The target is a cupin domain-containing protein from unclassified Alphaproteobacteria.

Target sequence: MKGVKDSSGLYEVERRAYHAARPGFRIAELQISPTQKVPWHYHTNVHDTFYVVTGAIRIFLQGPKEEVRLTAGQTYSVPPKRPHLVTNAGDASAVFLVLQGIGEYDFVPLADARTGERGRKNSDVKKSL

Starting binder sequence: QQESEEEARERRFLAFMKRIAKQFPAAAKNKSEEEKEELVELFKILRKIMRRLFRRQRRLFLR

Here is the predicted structure of the unmutated complex.
Amino acid sequence: MKGVKDSSGLYEVERRAYHAARPGFRIAELQISPTQKVPWHYHTNVHDTFYVVTGAIRIFLQGPKEEVRLTAGQTYSVPPKRPHLVTNAGDASAVFLVLQGIGEYDFVPLADARTGERGRKNSDVKKSL
Amino acid sequence: QQESEEEARERRFLAFMKRIAKQFPAAAKNKSEEEKEELVELFKILRKIMRRLFRRQRRLFLR
Repeated sequence: MKGVKDSSGLYEVERRAYHAARPGFRIAELQISPTQKVPWHYHTNVHDTFYVVTGAIRIFLQGPKEEVRLTAGQTYSVPPKRPHLVTNAGDASAVFLVLQGIGEYDFVPLADARTGERGRKNSDVKKSL
Repeated sequence: QQESEEEARERRFLAFMKRIAKQFPAAAKNKSEEEKEELVELFKILRKIMRRLFRRQRRLFLR
């Protein structure tokens, strides 16, 4: 499955800033509300390494299934090809860094693979650029 | 002497940087010169972020 190079239109956040966006790595700072999330995805070539600045996040993973809660100052690293979902684990905005590298960045979204439940939702997915 | 909350966060940011350093040498058998340059640039940027996050009250002092 081929990923996209720009994930900015695939989910919403309160704020996104890049400390670096280079061919070999990206360092993003994300701020998410209690209801916002980074949907299920994986990266083909890069690790996602998280560092929480403010608040708390929860990372759900597959292969194997795992749930990790991170608060300010805590870190976790997701290897390439491991599907994961990032949520806010608190009731206030969370701010975290994610380093994506070293390697060629992509974002490979999953449809309904996070829990193995049926994919009966409307599958008319319109790609935007 | 107790470690402040900010000192603990700085120590954990250094641990974050160390984790990143471990990932890349282990995976980087016969790295190209381009990849080596990217690693150097990566750690320069991480140090800059660390200094901004743990810099004492220059522009963002609260209270």

Every structure and effect described here comes from a computed model of the interface, not from measurement.

What does the mutation R19->V do in the binder's first helix?

Prediction: Predicted affinity increases. The arginine only grazes target T49, T75 and S77, whereas valine packs against T75. A compact nonpolar side chain may suit the threonine's methyl group better than a long, charged one. This design becomes the current lead.

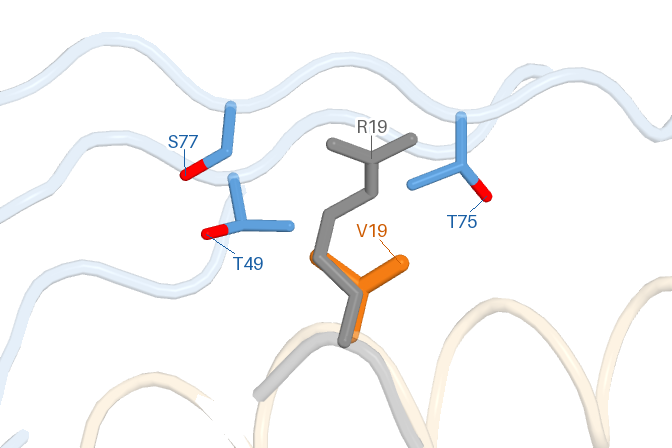
R19->V, with the old side chain in gray, the new one in orange, and target T49, T75 and S77 in blue. In every panel, a dashed line is a polar contact in that particular model; the text goes by what most predictions agree on, which may be fewer bonds.

What happens when V19->I adds a carbon at the same position?

Prediction: The design scores about level with the current lead. Both branched side chains rest on target T75, so the extra carbon seems to add little. V19 stays.

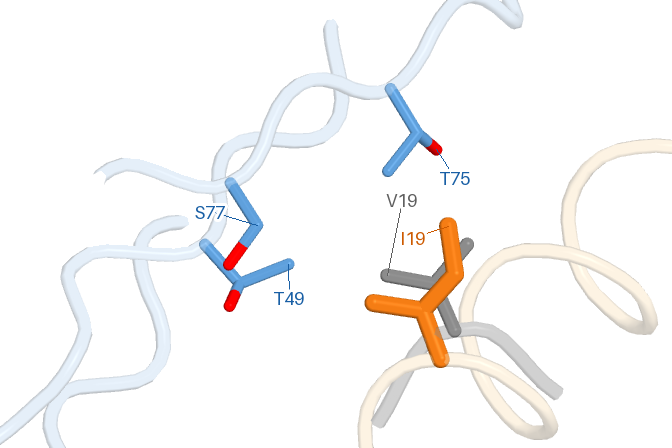
V19->I beside target T49, T75 and S77.

How does E41->I, in the second helix, fare?

Prediction: Predicted affinity is essentially unchanged. In the current lead, the glutamate has only glancing contact with target R22 and F25. Isoleucine packs against R22, but to no evident benefit, and the binder keeps E41.

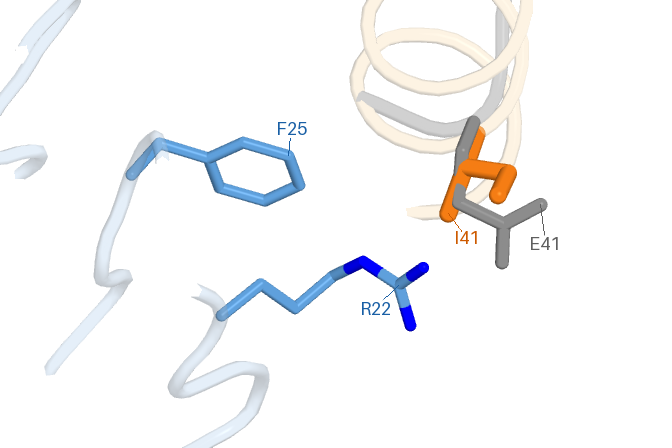
E41->I with target R22 and F25.

What comes of shifting a side-chain branch in the second helix with I45->L?

Prediction: The variant is a poorer predicted binder. Isoleucine touches target A20 and F25, while leucine retains only F25. Binder V19 gains target T49, but binder F16 loses target T75 and binder L46 loses target I27 and L99. The altered shape may disturb the surrounding packing, and the mutation is dropped.

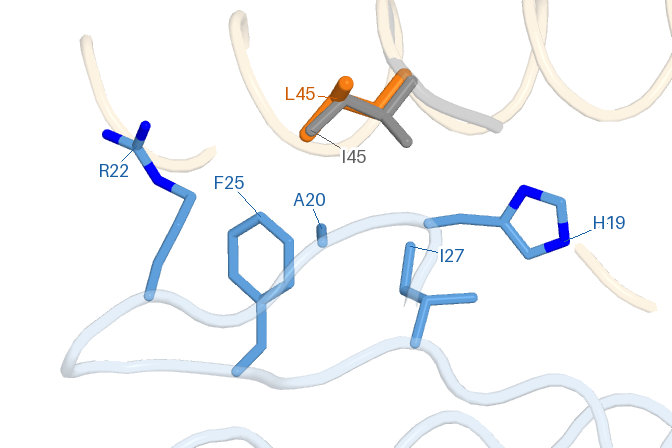
I45->L among target H19, A20, R22, F25 and I27.

What if that position takes a negative charge, through I45->D?

Prediction: The calculation favors it. Aspartate trades packing on target A20 and F25 for a salt bridge with target R22, which gives up its bridge to binder E38.

The binder also shifts: its F16, L42 and L46 gain target L99, I102 and F25, respectively, while its F13 leaves target Y51 and L97. The benefit could come from the new charge pair, the repacking or both. D45 joins V19 in the current lead.

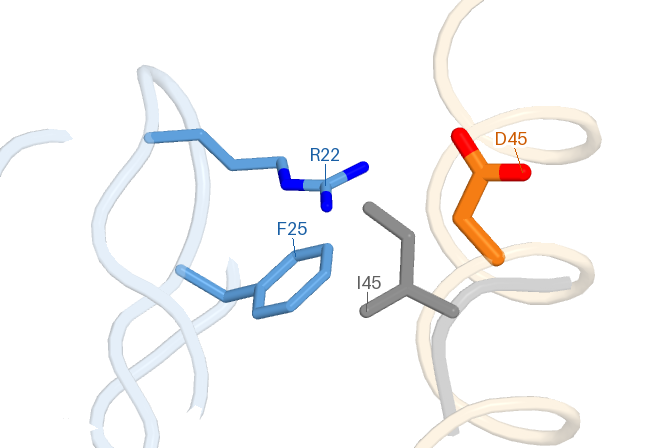
I45->D with target R22 and F25, the old binder overlaid on the new pose.

How does the first helix respond to F16->N?

Prediction: Predicted affinity is far lower. The phenylalanine ring lies against target T49, Y51, T75 and L99, and with asparagine the binder cannot be placed reliably. A small polar amide probably cannot cover this broad patch. F16 is retained.

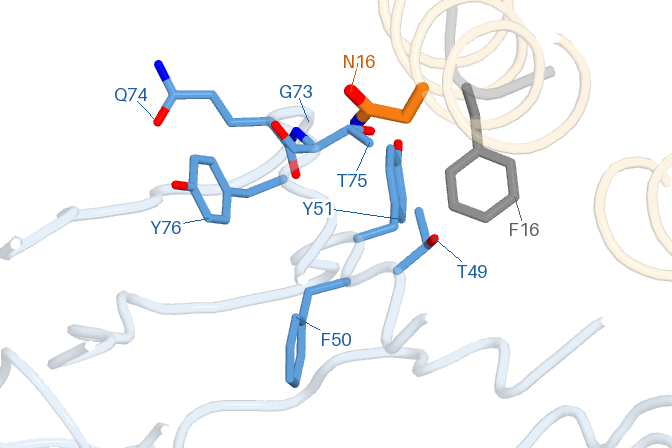
F16->N laid onto the earlier pose, with target residues including T49, Y51 and T75.

What is the effect of F54->E, late in the second helix?

Prediction: The variant scores far below the current lead. Phenylalanine packs against target Y51, while glutamate finds no stable partner and the binder moves. Binder L42 loses target I102, and binder L46 and I49 lose target F25. New contacts form with target I102, I27 and H19, but apparently do not compensate. The aromatic pairing may help set the binder's position, and F54 remains.

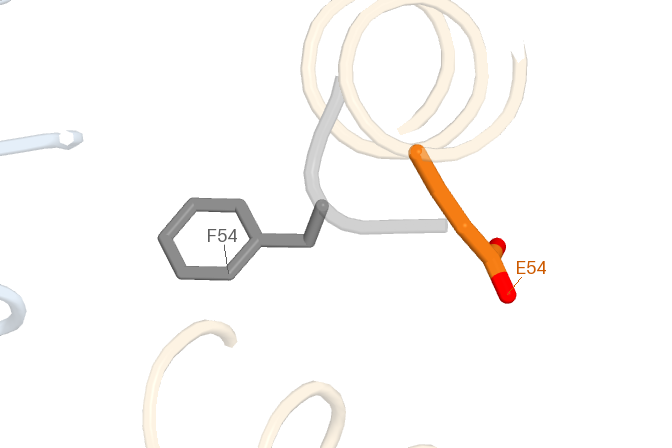
F54->E, the old binder overlaid on the new pose, with no target residue near enough to draw.

What follows when I49->V trims a carbon from the second helix?

Prediction: Predicted affinity decreases sharply. Isoleucine sits against target F25 and I27, whereas valine merely brushes these and target H19, A20 and R22. Both side chains are nonpolar and branched, so reach is the likely difference. The binder keeps I49.

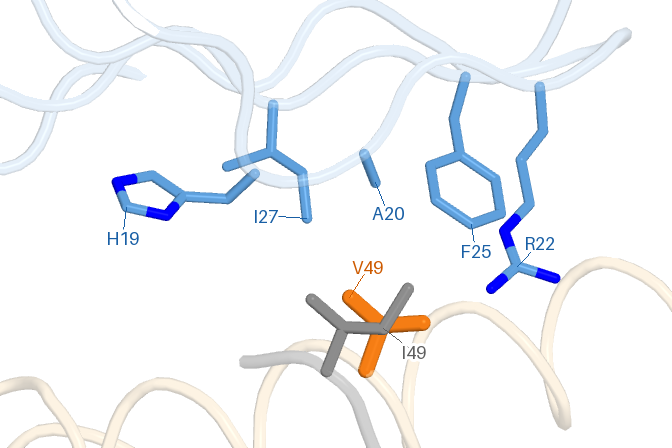
I49->V facing target H19, A20, R22, F25 and I27.

How does F61->K, in the binder's terminal loop, compare?

Prediction: The calculation has no clear preference. Phenylalanine contacts target E29 and V53, and lysine contacts just V53. The ring appears dispensable here, though the current lead stays as it is.

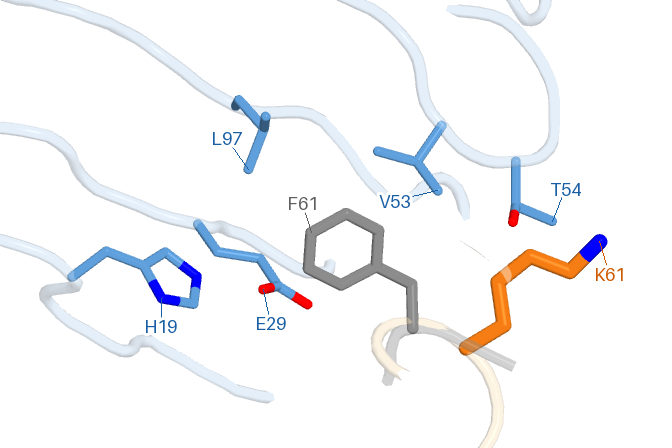
F61->K near target H19, E29, V53, T54 and L97.

What does P25->F do in the first helix?

Prediction: This design is a better predicted binder. Neither residue makes steady contact with the target, so direct contacts do not explain the result. Elsewhere, binder F24 gains target I102 and binder M50 gains target L99, while binder V19 and L42 lose target T75 and I102, respectively. Replacing proline, which constrains the backbone, may let the helices settle differently. The mutation is carried forward with V19 and D45.

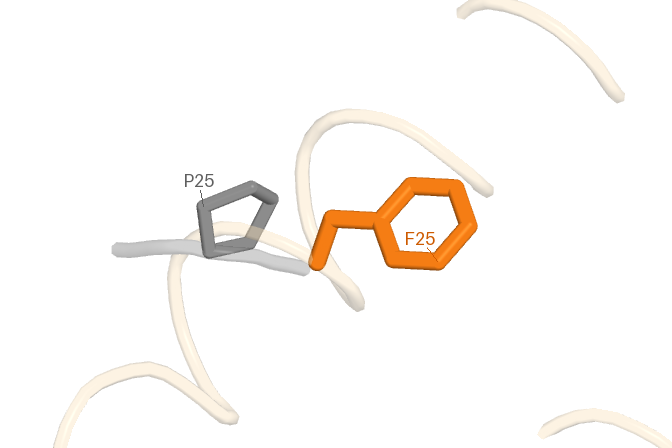
P25->F, with no target residue within drawing range.

What if a nonpolar, nonaromatic side chain takes position 54, through F54->L?

Prediction: The mutation is disfavored by the calculation. Leucine does not hold the ring's contact with target Y51, and binder M50 loses target L99. Together with the glutamate round, this suggests that the site needs the size or flat face of a ring as well as nonpolar character. F54 stays.

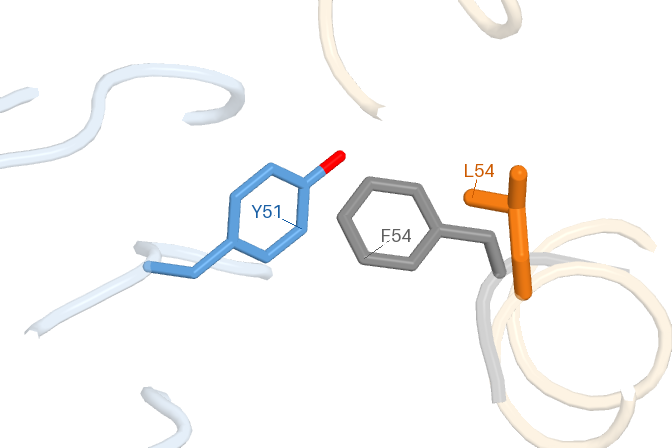
F54->L beside target Y51.

How does the design fare with I20->E in the first helix?

Prediction: It is a much poorer predicted binder. Isoleucine nestles against target T49 and L99, and the glutamate variant yields no dependable binding arrangement. Burying a charge beside the target's leucine is probably costly. I20 is kept.

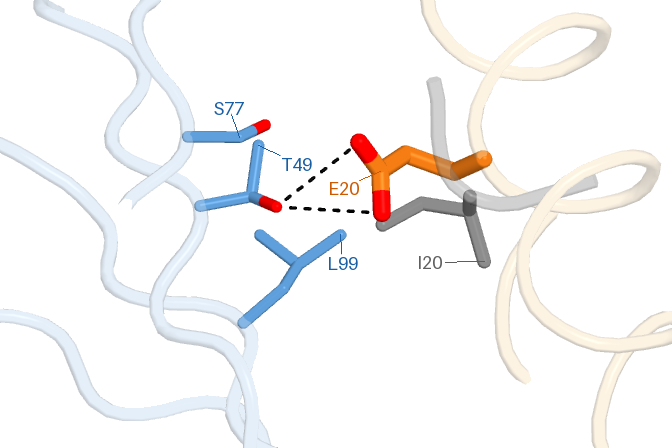
I20->E with target T49, S77 and L99.

What does swapping isomers with L46->I do in the second helix?

Prediction: Predicted affinity holds about steady. Either side chain packs against target F25 and L99, although binder L42 loses target G24 in the variant. This position seems to accept both shapes, and L46 remains.

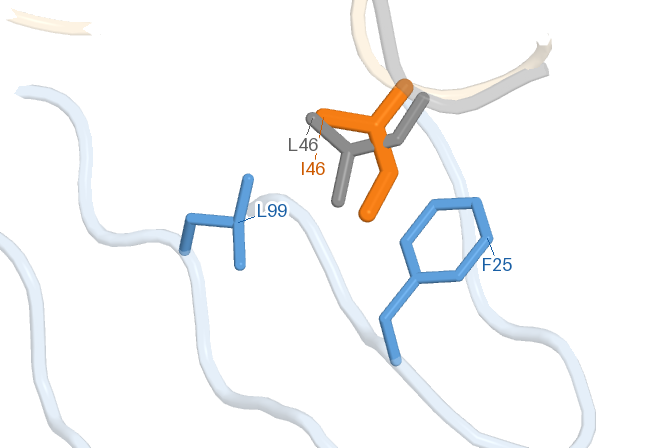
L46->I with target F25 and L99.

What happens with Q57->L, near the end of the second helix?

Prediction: The two designs score about the same. Glutamine's hydrogen bond to target Y51 gives way to leucine packing on target V53, plausibly an even exchange. The current lead retains Q57.

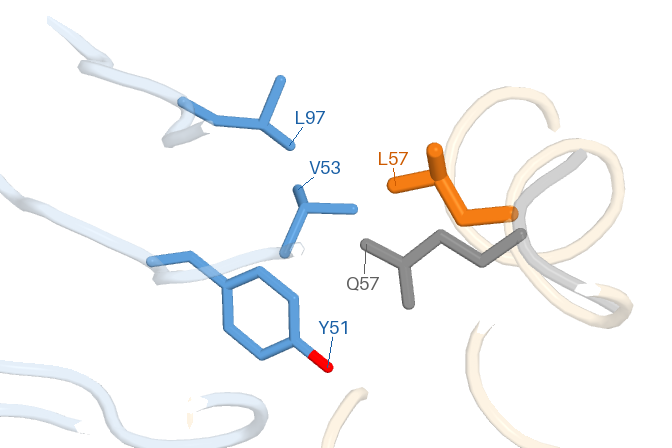
Q57->L near target Y51, V53 and L97.

What results from placing a long, charged side chain in the first helix with A27->K?

Prediction: The mutation is neither favored nor disfavored by the calculation. Alanine scarcely reaches target I102, while lysine packs against it and hydrogen bonds to its backbone. The cost of ordering a flexible side chain may offset those contacts. Binder A27 stays.

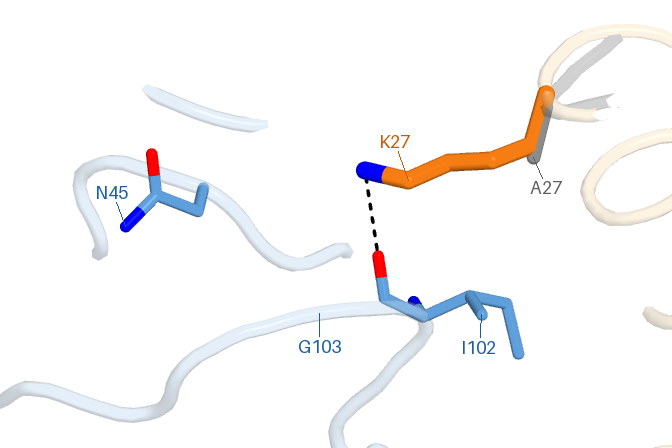
A27->K with target N45, I102 and G103.

What if D45->S removes the charge at position 45?

Prediction: There is little change in predicted affinity. Serine replaces the salt bridge to target R22 with a hydrogen bond. Across the isoleucine, leucine, aspartate and serine designs, a small polar partner for R22 seems to matter more than charge itself. D45 is retained.

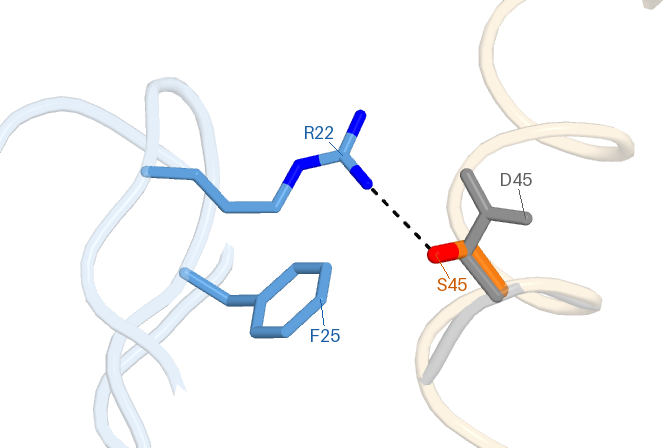
D45->S beside target R22 and F25.

How does M50->E play out in the second helix?

Prediction: Predicted affinity is lower. Methionine lies against target I27 and L99, whereas glutamate makes no lasting contact and the binder repositions. Binder F13 gains target Y51 and L97, and binder V19 gains target T75, but binder R12, F16 and L42 lose target Y51, L99 and G24, respectively. A carboxylate is likely a poor match for the nonpolar patch, and M50 stays.

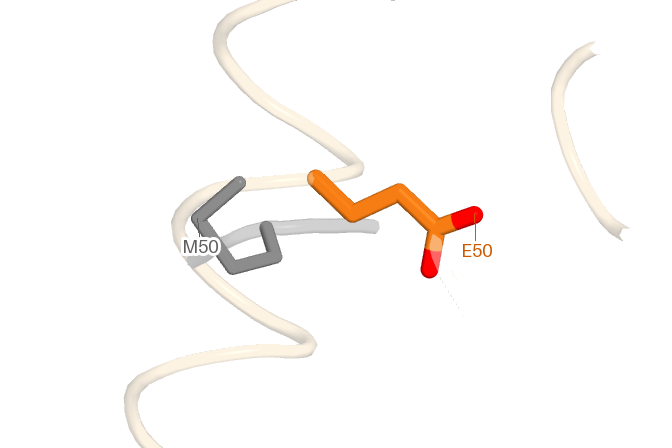
M50->E, the old binder overlaid on the new pose, with no target residue close enough to show.

What is the effect of L42->M, earlier in that helix?

Prediction: The variant scores on a par with the current lead. Leucine and methionine both contact target G24 and F25, suggesting that either can fill this space. The binder keeps L42.

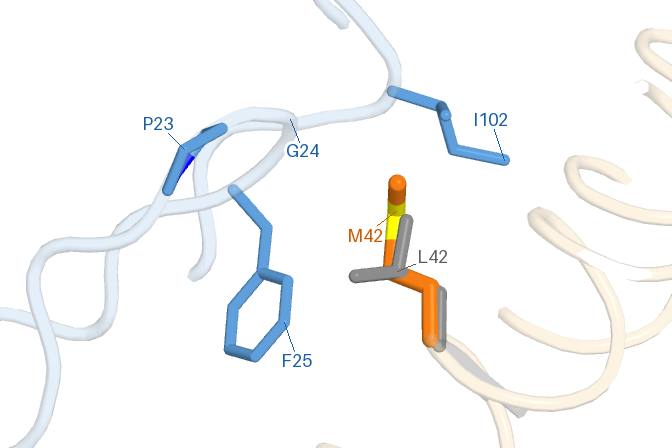
L42->M with target P23, G24, F25 and I102.

The best design overall carries R19->V/P25->F/I45->D. It is a far better predicted binder than the starting design, and its interface is modelled with confidence.

Final binder sequence: QQESEEEARERRFLAFMKVIAKQFFAAAKNKSEEEKEELVELFKDLRKIMRRLFRRQRRLFLR

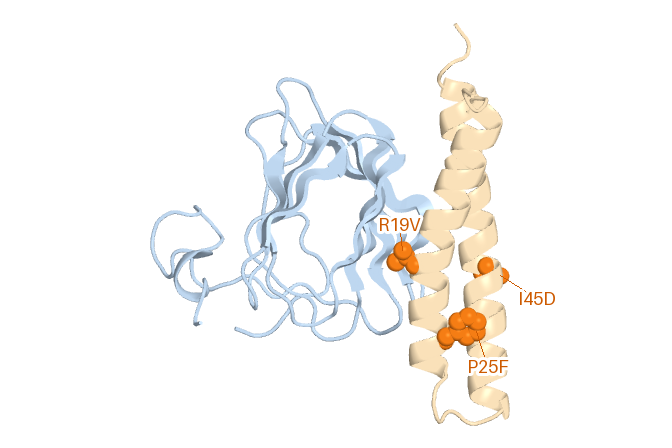
The whole final complex, with the target in pale blue, the binder in pale orange and the side chains that differ from the start as orange spheres.

For this target, the predictions favor two helices that lay nonpolar side chains across its strands. From the first helix, they favor aromatic F16 on target T49, Y51, T75 and L99, and branched I20 on target T49 and L99. From the second, they favor the full reach of I49 toward target F25 and I27, M50 on target I27 and L99, and aromatic F54 against target Y51.

Around that core, the calculation prefers a small polar residue at binder position 45 to meet target R22, valine or isoleucine at binder position 19, and phenylalanine over proline at binder position 25, apparently for indirect reasons. It tolerates similar nonpolar residues at binder positions 42 and 46, and is indifferent to the mutations tried at 27, 41, 57 and 61. The changes it disfavors in the binder are a polar amide at 16, glutamate at 20, 50 or 54, a shorter side chain at 49, and leucine at 45 or 54.